User: How can an antibody grip a surface where flexible, charged lysines sit among exposed backbone and scattered hydrophobic side chains? The target is prophage integrase IntA from Thiothrix winogradskyi, possibly just one domain of it.

Target sequence: MSLTDVQVRNVKPKDKDYKLSDGKGLFLLVKMNDSKLWRFNYHFQKKEKSLSVGAYSEVSLKMARQKRDEARRLLDEGKDPSLEKRLKKQLNARGRSQLS

Starting antibody Fv: VH: QVQLVQSGAEVKKPGSSVKVSCKASGGSIDTYAIGWVRQAPGQGLEWVGSVLSILDLTNYARKFQGRVTITADKSSNIAYMELTSLRFEDTAVYYCARGFPVLSRDGIGVFAISMDVWGQGTTVTVSS VL: QSALTQPPSASGSPGQSVTISCTGTYNNIGADTDVSWYQQHAGKVPKLMIFEDSRRPSGVPDRFSGSKSGNTASLTVSGLQAEDEADYYCSSIDVSLDALVFGGGTKLTVL

The two are predicted to dock like this:
Amino acid sequence: MSLTDVQVRNVKPKDKDYKLSDGKGLFLLVKMNDSKLWRFNYHFQKKEKSLSVGAYSEVSLKMARQKRDEARRLLDEGKDPSLEKRLKKQLNARGRSQLS
Amino acid sequence: QVQLVQSGAEVKKPGSSVKVSCKASGGSIDTYAIGWVRQAPGQGLEWVGSVLSILDLTNYARKFQGRVTITADKSSNIAYMELTSLRFEDTAVYYCARGFPVLSRDGIGVFAISMDVWGQGTTVTVSS
Amino acid sequence: QSALTQPPSASGSPGQSVTISCTGTYNNIGADTDVSWYQQHAGKVPKLMIFEDSRRPSGVPDRFSGSKSGNTASLTVSGLQAEDEADYYCSSIDVSLDALVFGGGTKLTVL
């Protein structure tokens, strides 16, 4: 069972942070301060890891699913999605520096 | 590290009720879904229902609708399953298990999936 | 009758691979719902072996693997060992029944 846009919009903060699954490792973390964060839990080289996907509503349910699916493809290639995200940021920063 | 300890075996007559408890230790269960699963002698696993206490959500398998009540007490860290109007075919081992919460499509129900911590089971025997 | 169909039995010799199928419908596995696999030794409680179709909990050996295609999920046990002899159940959500469903179980025998 997957989340809907209505469910994501309407869930409320509680006296603890809580998580609601969208399936395939993607979940919505509902914070006590009403932040709603997309996270992707995965396993890499015998370690449990979590990728920050972004905040709702800036990152929509559809966008979060697309980012989760891309992360899963990286895992199929033997790559760590968290490391690949950091490397992409570093390469973009280097590229901008070289152009300036 | 989280453990689930269930109440002891019960022998009941047809038409009576049973209430099984499931106490968590080593961690809180209010942000996890608690599923109830039964297994009749020599049979497979059958879902009874689930609860997620932080959202006050429950869900029941259709065949138990009207006969089962699943609750949780946040302060005591105990979940309960009560089954009424007992029949001979309700004879089974009843398990509670902690899982990851999944909302039903309409958002008013919940499932526990990926159940990674199981209670030891409670045998309920319905006999005349 | 179970919404998820498993063969009632499977067998293999030590060191071989065995694959247990779990066939559902477009209302469960075919709706791309997460599949879990549970191992249950005789007289014991179920143990989660696979979740999210193919992930292993900590402590589950990598010779247990899961996959899913269309309406069918598969559990493969490679390097078969005597302690793998147990009942195996698949599970997923059925969106039409609004229910968590289990397969009927497969008794795996190590010859």

Model: It has to cover nonpolar surface while giving polar groups partners to replace the water they lose. All structures and binding effects here are computed, with no experimental measurement behind them. H: and L: mark the antibody's heavy and light chains, each numbered sequentially, and target residues have no prefix. Each mutant is made from, and compared with, the baseline, meaning the best design so far.

User: What do H:I54V and H:S104K do together?

Model: They are predicted to be severely damaging. In the baseline, H:I54 in CDR-H2 rests against K14, K16 and Y18, while the backbone of H:S104 in CDR-H3 hydrogen-bonds to Q7. Valine offers less packing surface and lysine adds charge near a basic site, but the mutant has no reliable pose to support either explanation.

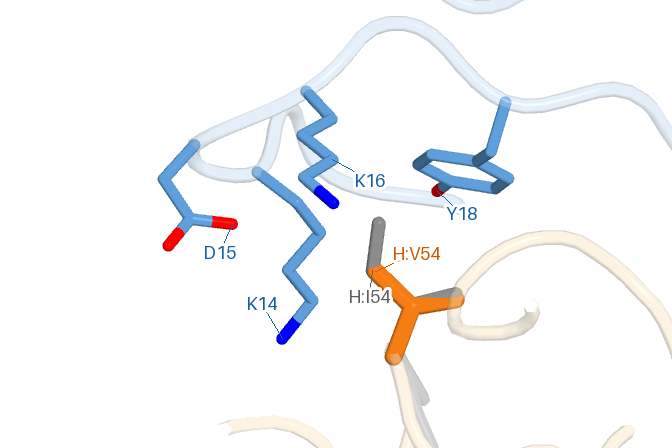
H:I54V is overlaid on the baseline pose near K14, K16 and Y18, with the old side chain gray, the new one orange and target residues blue. Throughout, dashed lines are the polar contacts of just the one model drawn; the text goes by what most predictions agree on, which may be fewer bonds.

User: And H:D106K with L:D34Y?

Model: This pair is predicted to be very damaging. H:D106 only grazes Q7, whereas L:D34 in CDR-L1 lies against G23 and hydrogen-bonds to the K24 backbone. Removing acids plausibly suits a lysine-rich surface poorly, though the mutant's placement is uncertain.

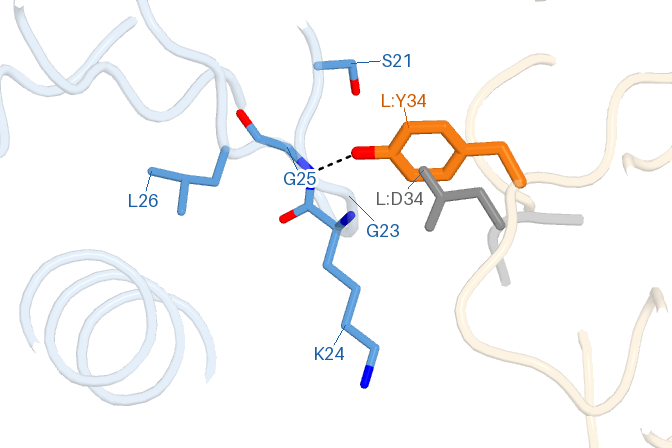
L:D34Y is shown with G23, K24 and G25.

User: What about H:F100W and L:E52Y?

Model: The prediction is that they are strongly damaging, leaving no dependable pose. H:F100 ordinarily covers K19 and F27, and L:E52 in CDR-L2 hydrogen-bonds to the G25 backbone. The bulkier replacements may not fit, but their effects cannot be separated.

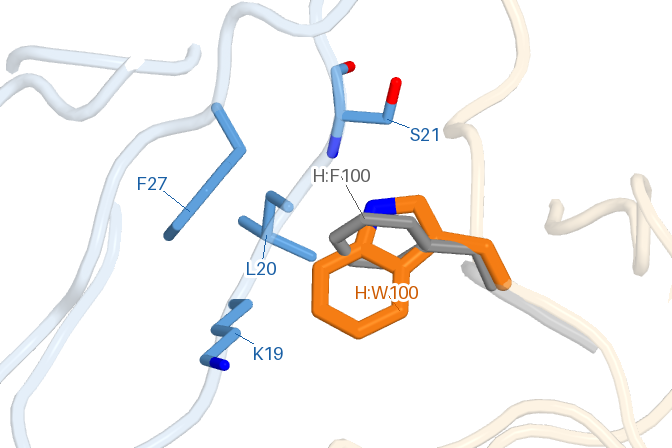
H:F100W is overlaid on the baseline pose beside K19, S21 and F27.

User: How does H:R105L with L:D34L fare?

Model: It is predicted to be highly damaging, and its geometry is unresolved. H:R105 leans on M1 and bonds to Q7 through its backbone, which leucine could in principle also do. At L:34, however, a leucine side chain cannot hydrogen-bond to K24, a possible cost.

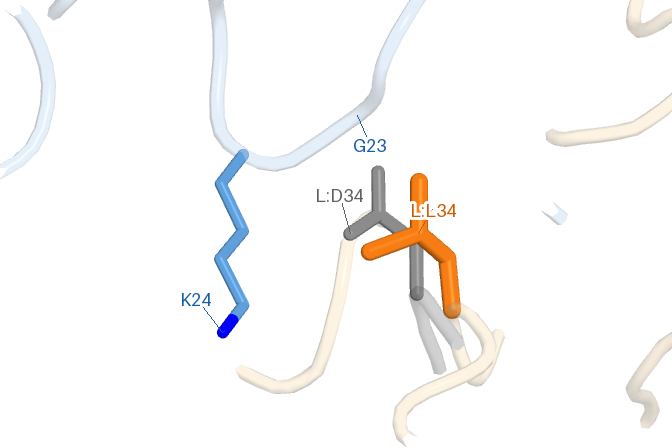
L:D34L appears beside G23 and K24.

User: What happens with H:I54Y and H:F111Y?

Model: A severely damaging effect is predicted, with no trustworthy pose. H:F111 only brushes M1, while H:I54 sits against Y18 and its neighboring lysines. Both smaller and larger replacements for H:I54 appear in poor mutants, suggesting a shape preference, although neither comes alone.

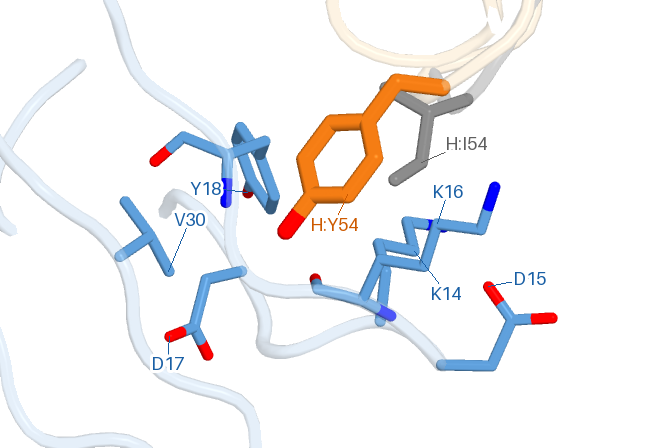
H:I54Y is overlaid on the baseline pose among K14, K16 and Y18.

User: And H:T31Q plus H:S104M?

Model: These are predicted to be very damaging. In the baseline, H:T31 in CDR-H1 touches K16 and Y18, and H:S104 bonds to Q7. The mutant docks elsewhere: H:Q31 meets K79, D80 and L83 and bonds to the D80 backbone, while the H:M104 backbone bonds to R94. Those contacts apparently do not make up for leaving the original site.

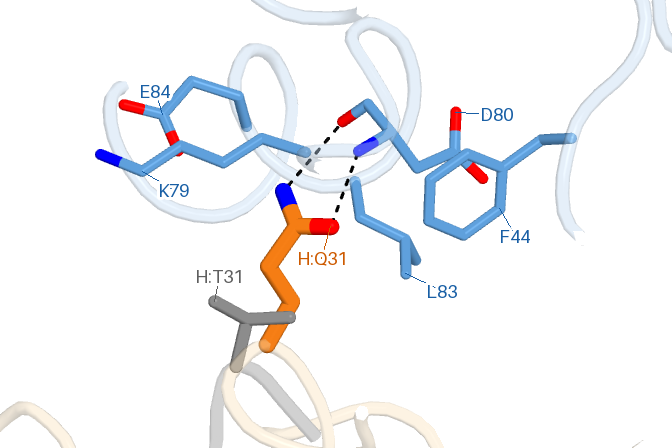
H:T31Q is shown near K79, D80 and L83, with the baseline superimposed on the mutant's pose.

User: What do H:L55R and H:L103E do?

Model: They are predicted to be strongly damaging. H:L55 lies against K14 and Y18, and H:L103 against Q7 and L20. No convincing pose emerges, but burying charges where leucines pack would probably carry a desolvation cost.

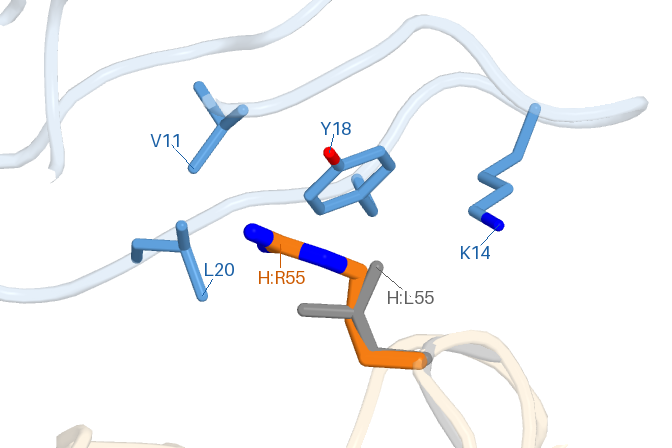
H:L55R is overlaid on the baseline pose near K14, Y18 and L20.

User: How about H:R105N with L:D32L?

Model: That combination is predicted to be highly damaging and cannot be placed reliably. L:D32 packs against K24 and forms a salt bridge with it, which leucine cannot make. Asparagine at H:105 may also cover M1 less well than the long arginine.

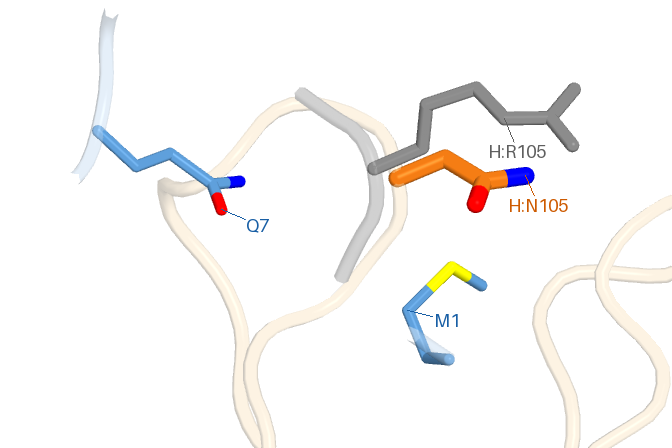
H:R105N is overlaid on the baseline pose beside M1 and Q7.

User: What comes of H:T31Y and H:L103F?

Model: The predicted effect is severely damaging. H:T31 sits against K16 and Y18, and H:L103 against Q7 and L20, where rings may be too bulky. Hydrophobicity alone may not suffice at H:103, though the mutant has no clear pose and either substitution could be responsible.

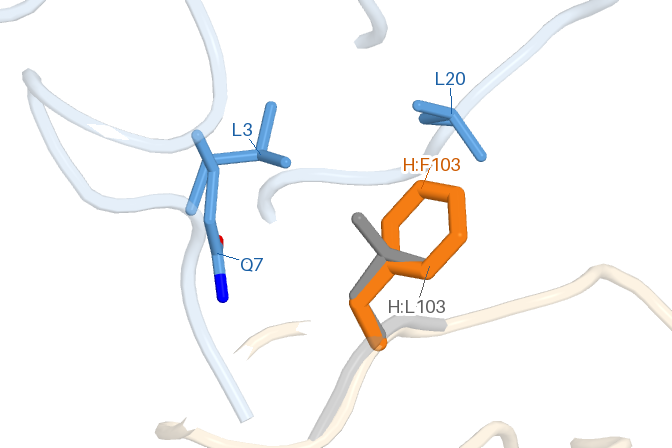
H:L103F is overlaid on the baseline pose with L3, Q7 and L20.

User: And H:I113R with L:D98N?

Model: This pair is predicted to be advantageous, and both substitutions enter the baseline. Neither original residue has a steady target contact. Now H:R113 in CDR-H3 hydrogen-bonds to S21, and L:N98 in CDR-L3 grazes M1. Arginine's reach and hydrogen-bond donors plausibly add an interaction without sacrificing one, although its contribution is not isolated.

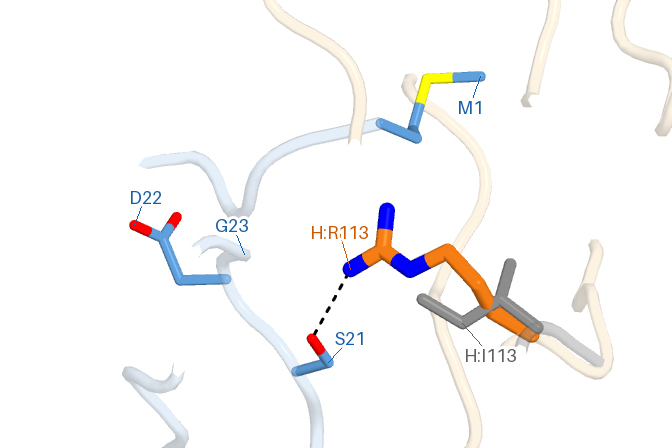
H:I113R is shown with M1, S21 and D22.

User: What about H:F100Y and H:D106E?

Model: They are predicted to be very damaging, with no reliable pose. In this baseline H:F100 contacts K19, S21 and F27, while H:D106 hardly reaches Q7. The substitutions add only a hydroxyl and a methylene, and the contacts do not explain so large an effect.

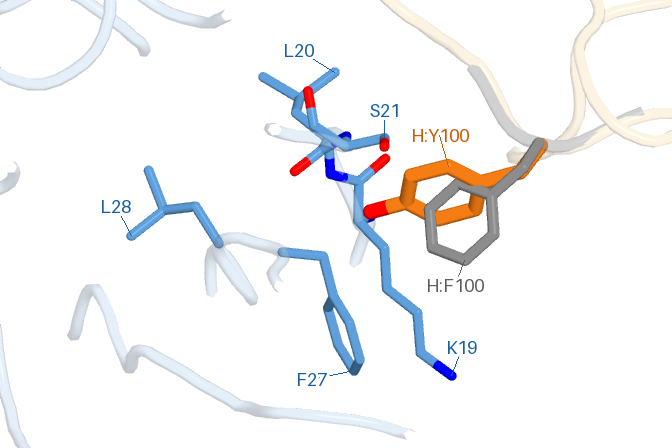
H:F100Y is overlaid on the baseline pose near K19, S21 and F27.

User: How do H:R105L and L:R56Q fare?

Model: A strongly damaging result is predicted, and the docking is uncertain. H:R105 touches M1, and the backbones of H:R105 and L:R56 bond to Q7 and H43, respectively. Such bonds need no particular side chain, so the arginines may matter through packing or loop shape.

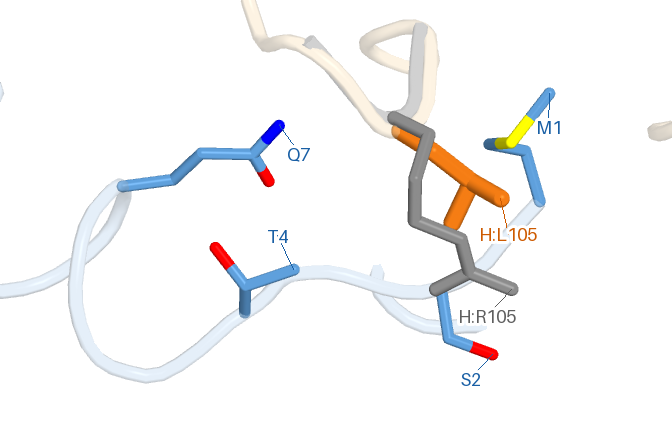
H:R105L is overlaid on the baseline pose beside M1, T4 and Q7.

User: What happens with H:S28T and L:R55W?

Model: The mutant is predicted to be severely damaging. H:S28 hydrogen-bonds to K16, which threonine merely skims. L:R55 rests on Y42 and bonds to H43 and the N41 backbone. Tryptophan spreads across F40, N41, Y42, R72 and L75 without those bonds, so broader packing seems a poor exchange for specific polar contacts.

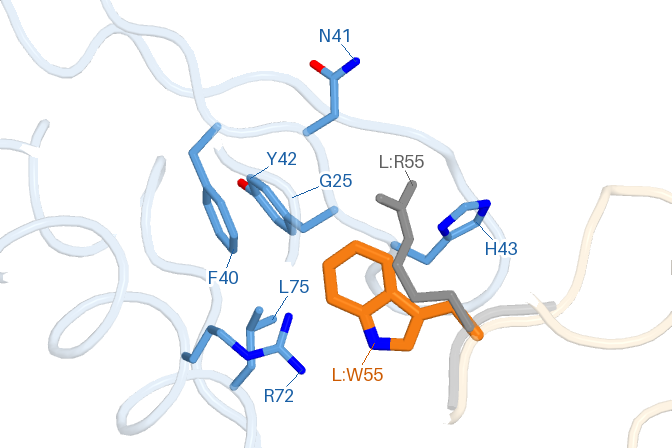
L:R55W is shown with N41, Y42, H43, R72 and L75.

User: And H:F100Y paired with H:V102M?

Model: That is predicted to be highly damaging. The antibody shifts, so H:Y100 trades K19, S21 and F27 for packing on K79 and bonds to E84 and the D80 backbone. Residue H:102 leaves M1 for F44 and Q45. Every mutant enlarging H:F100 fares badly, which suggests a tight fit, though each carries another substitution.

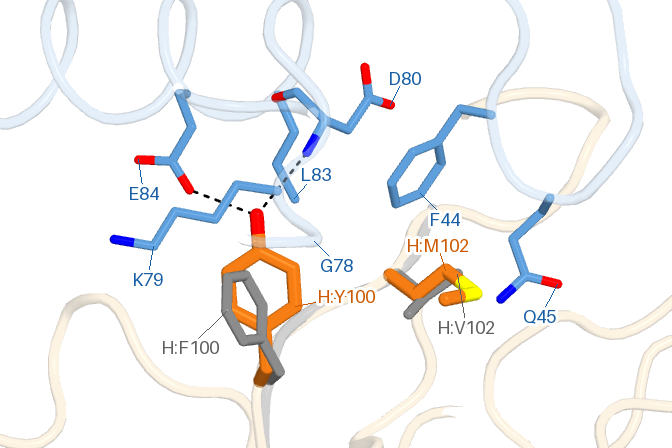
H:F100Y and H:V102M appear near F44, Q45, K79 and E84, with the baseline superimposed on the mutant's pose.

User: What do H:P101A and L:D34E do?

Model: They are predicted to be advantageous, and both carry forward. H:A101 keeps proline's backbone-to-backbone bond with S21, and L:E34 keeps the G23 contact and K24 backbone bond. Elsewhere, H:S28 gains packing on K16, but H:D30 approaches the like-charged D15, H:T31 loses Y18, and H:F100 loses K19 and S21. These changes do not clearly explain the gain. Unlike tyrosine or leucine, glutamate preserves the carboxylate at L:34, which may be why it fits.

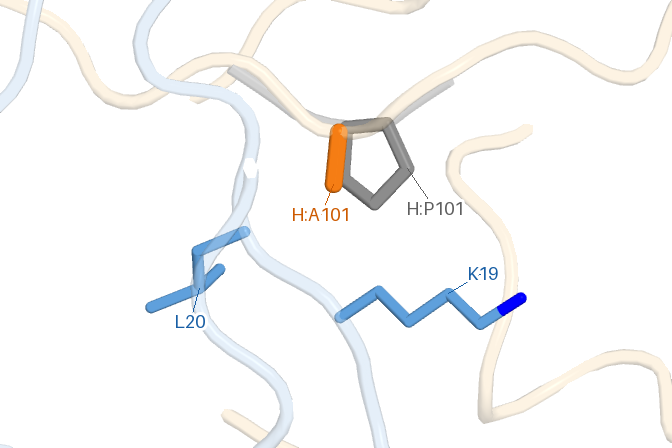
H:P101A is shown beside K19 and L20.

User: How about H:L52F with L:A31D?

Model: An advantageous effect is predicted, making this mutant the baseline. H:L52 scarcely reaches L20, whereas phenylalanine packs against both Y18 and L20, plausibly filling spare room. L:A31 has no steady contact, and aspartate there just brushes K24. Contacts also form from H:F100 to F27, H:F111 to M1 and the H:R105 backbone to Q7, while L:D32 loses its K24 salt bridge. Neither substitution can take sole credit.

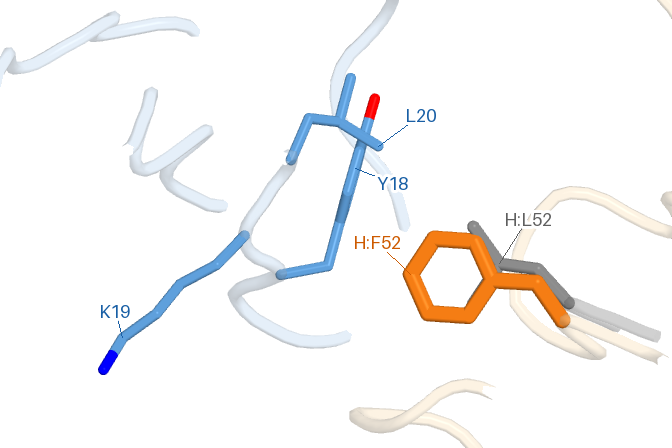
H:L52F is shown with Y18, K19 and L20.

User: And H:L55V with L:E52D?

Model: These are predicted to be damaging, though not severely, so the baseline stands. H:V55 keeps Y18 but loses K14. L:D52 retains glutamate's K24 packing and G25 backbone bond, yet L:E34 loses its bond to the K24 backbone and L:R55 its bond to H43. Shorter side chains may therefore unsettle their neighbors too.

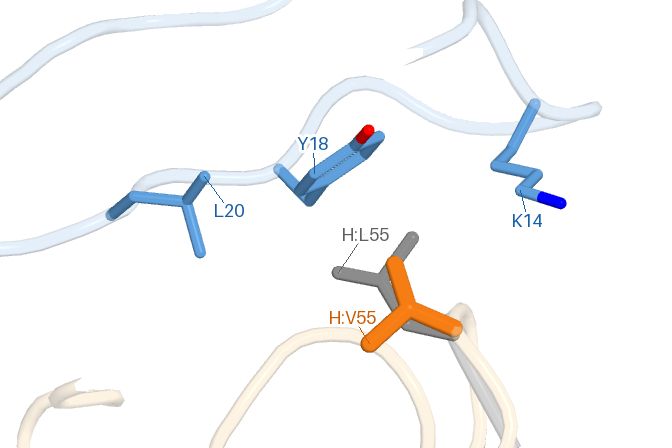
H:L55V is shown with K14, Y18 and L20.

User: Which design is best overall?

Model: It combines H:L52F, H:P101A, H:I113R, L:A31D, L:D34E and L:D98N. Together they are predicted to be strongly advantageous over the start, with a confidently modelled interface.

Final design: VH: QVQLVQSGAEVKKPGSSVKVSCKASGGSIDTYAIGWVRQAPGQGLEWVGSVFSILDLTNYARKFQGRVTITADKSSNIAYMELTSLRFEDTAVYYCARGFAVLSRDGIGVFARSMDVWGQGTTVTVSS VL: QSALTQPPSASGSPGQSVTISCTGTYNNIGDDTEVSWYQQHAGKVPKLMIFEDSRRPSGVPDRFSGSKSGNTASLTVSGLQAEDEADYYCSSIDVSLNALVFGGGTKLTVL

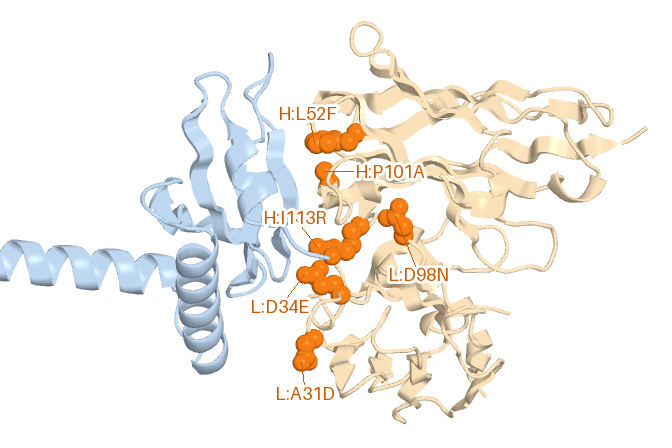
The final complex shows the target in pale blue, the antibody in pale orange and the substituted side chains as orange spheres.

User: So what does this target want from a binder?

Model: The predictions favor closely fitted hydrophobic side chains: H:F52, H:I54 and H:L55 around Y18, H:L103 on L20, and H:F100 on F27. H:V102, H:F111, L:I93 and L:V95 gather around M1. CDR-H3 also supplies backbone hydrogen bonds, from H:A101 to S21 and from H:S104 and H:R105 to Q7, so its shape probably matters.

Around this packing, they favor acids, with H:D30 at K16, framework L:D62 at K46, and L:E34 and L:E52 at the backbone of K24 and G25. Long arginines fit at H:113, reaching S21 and the M1 backbone, and at L:55, reaching H43 and the N41 backbone. The small polar H:S28 and L:S58 bond to K16 and H43, respectively.

Because the substitutions come in pairs, rules for single positions remain inferences. Still, the predictions favor building out from positions that make little contact. They disfavor charging or resizing the well-packed H:I54, H:L55, H:F100 and H:L103, replacing H:S104 or H:R105, and trading the light chain's polar contacts for hydrophobic bulk.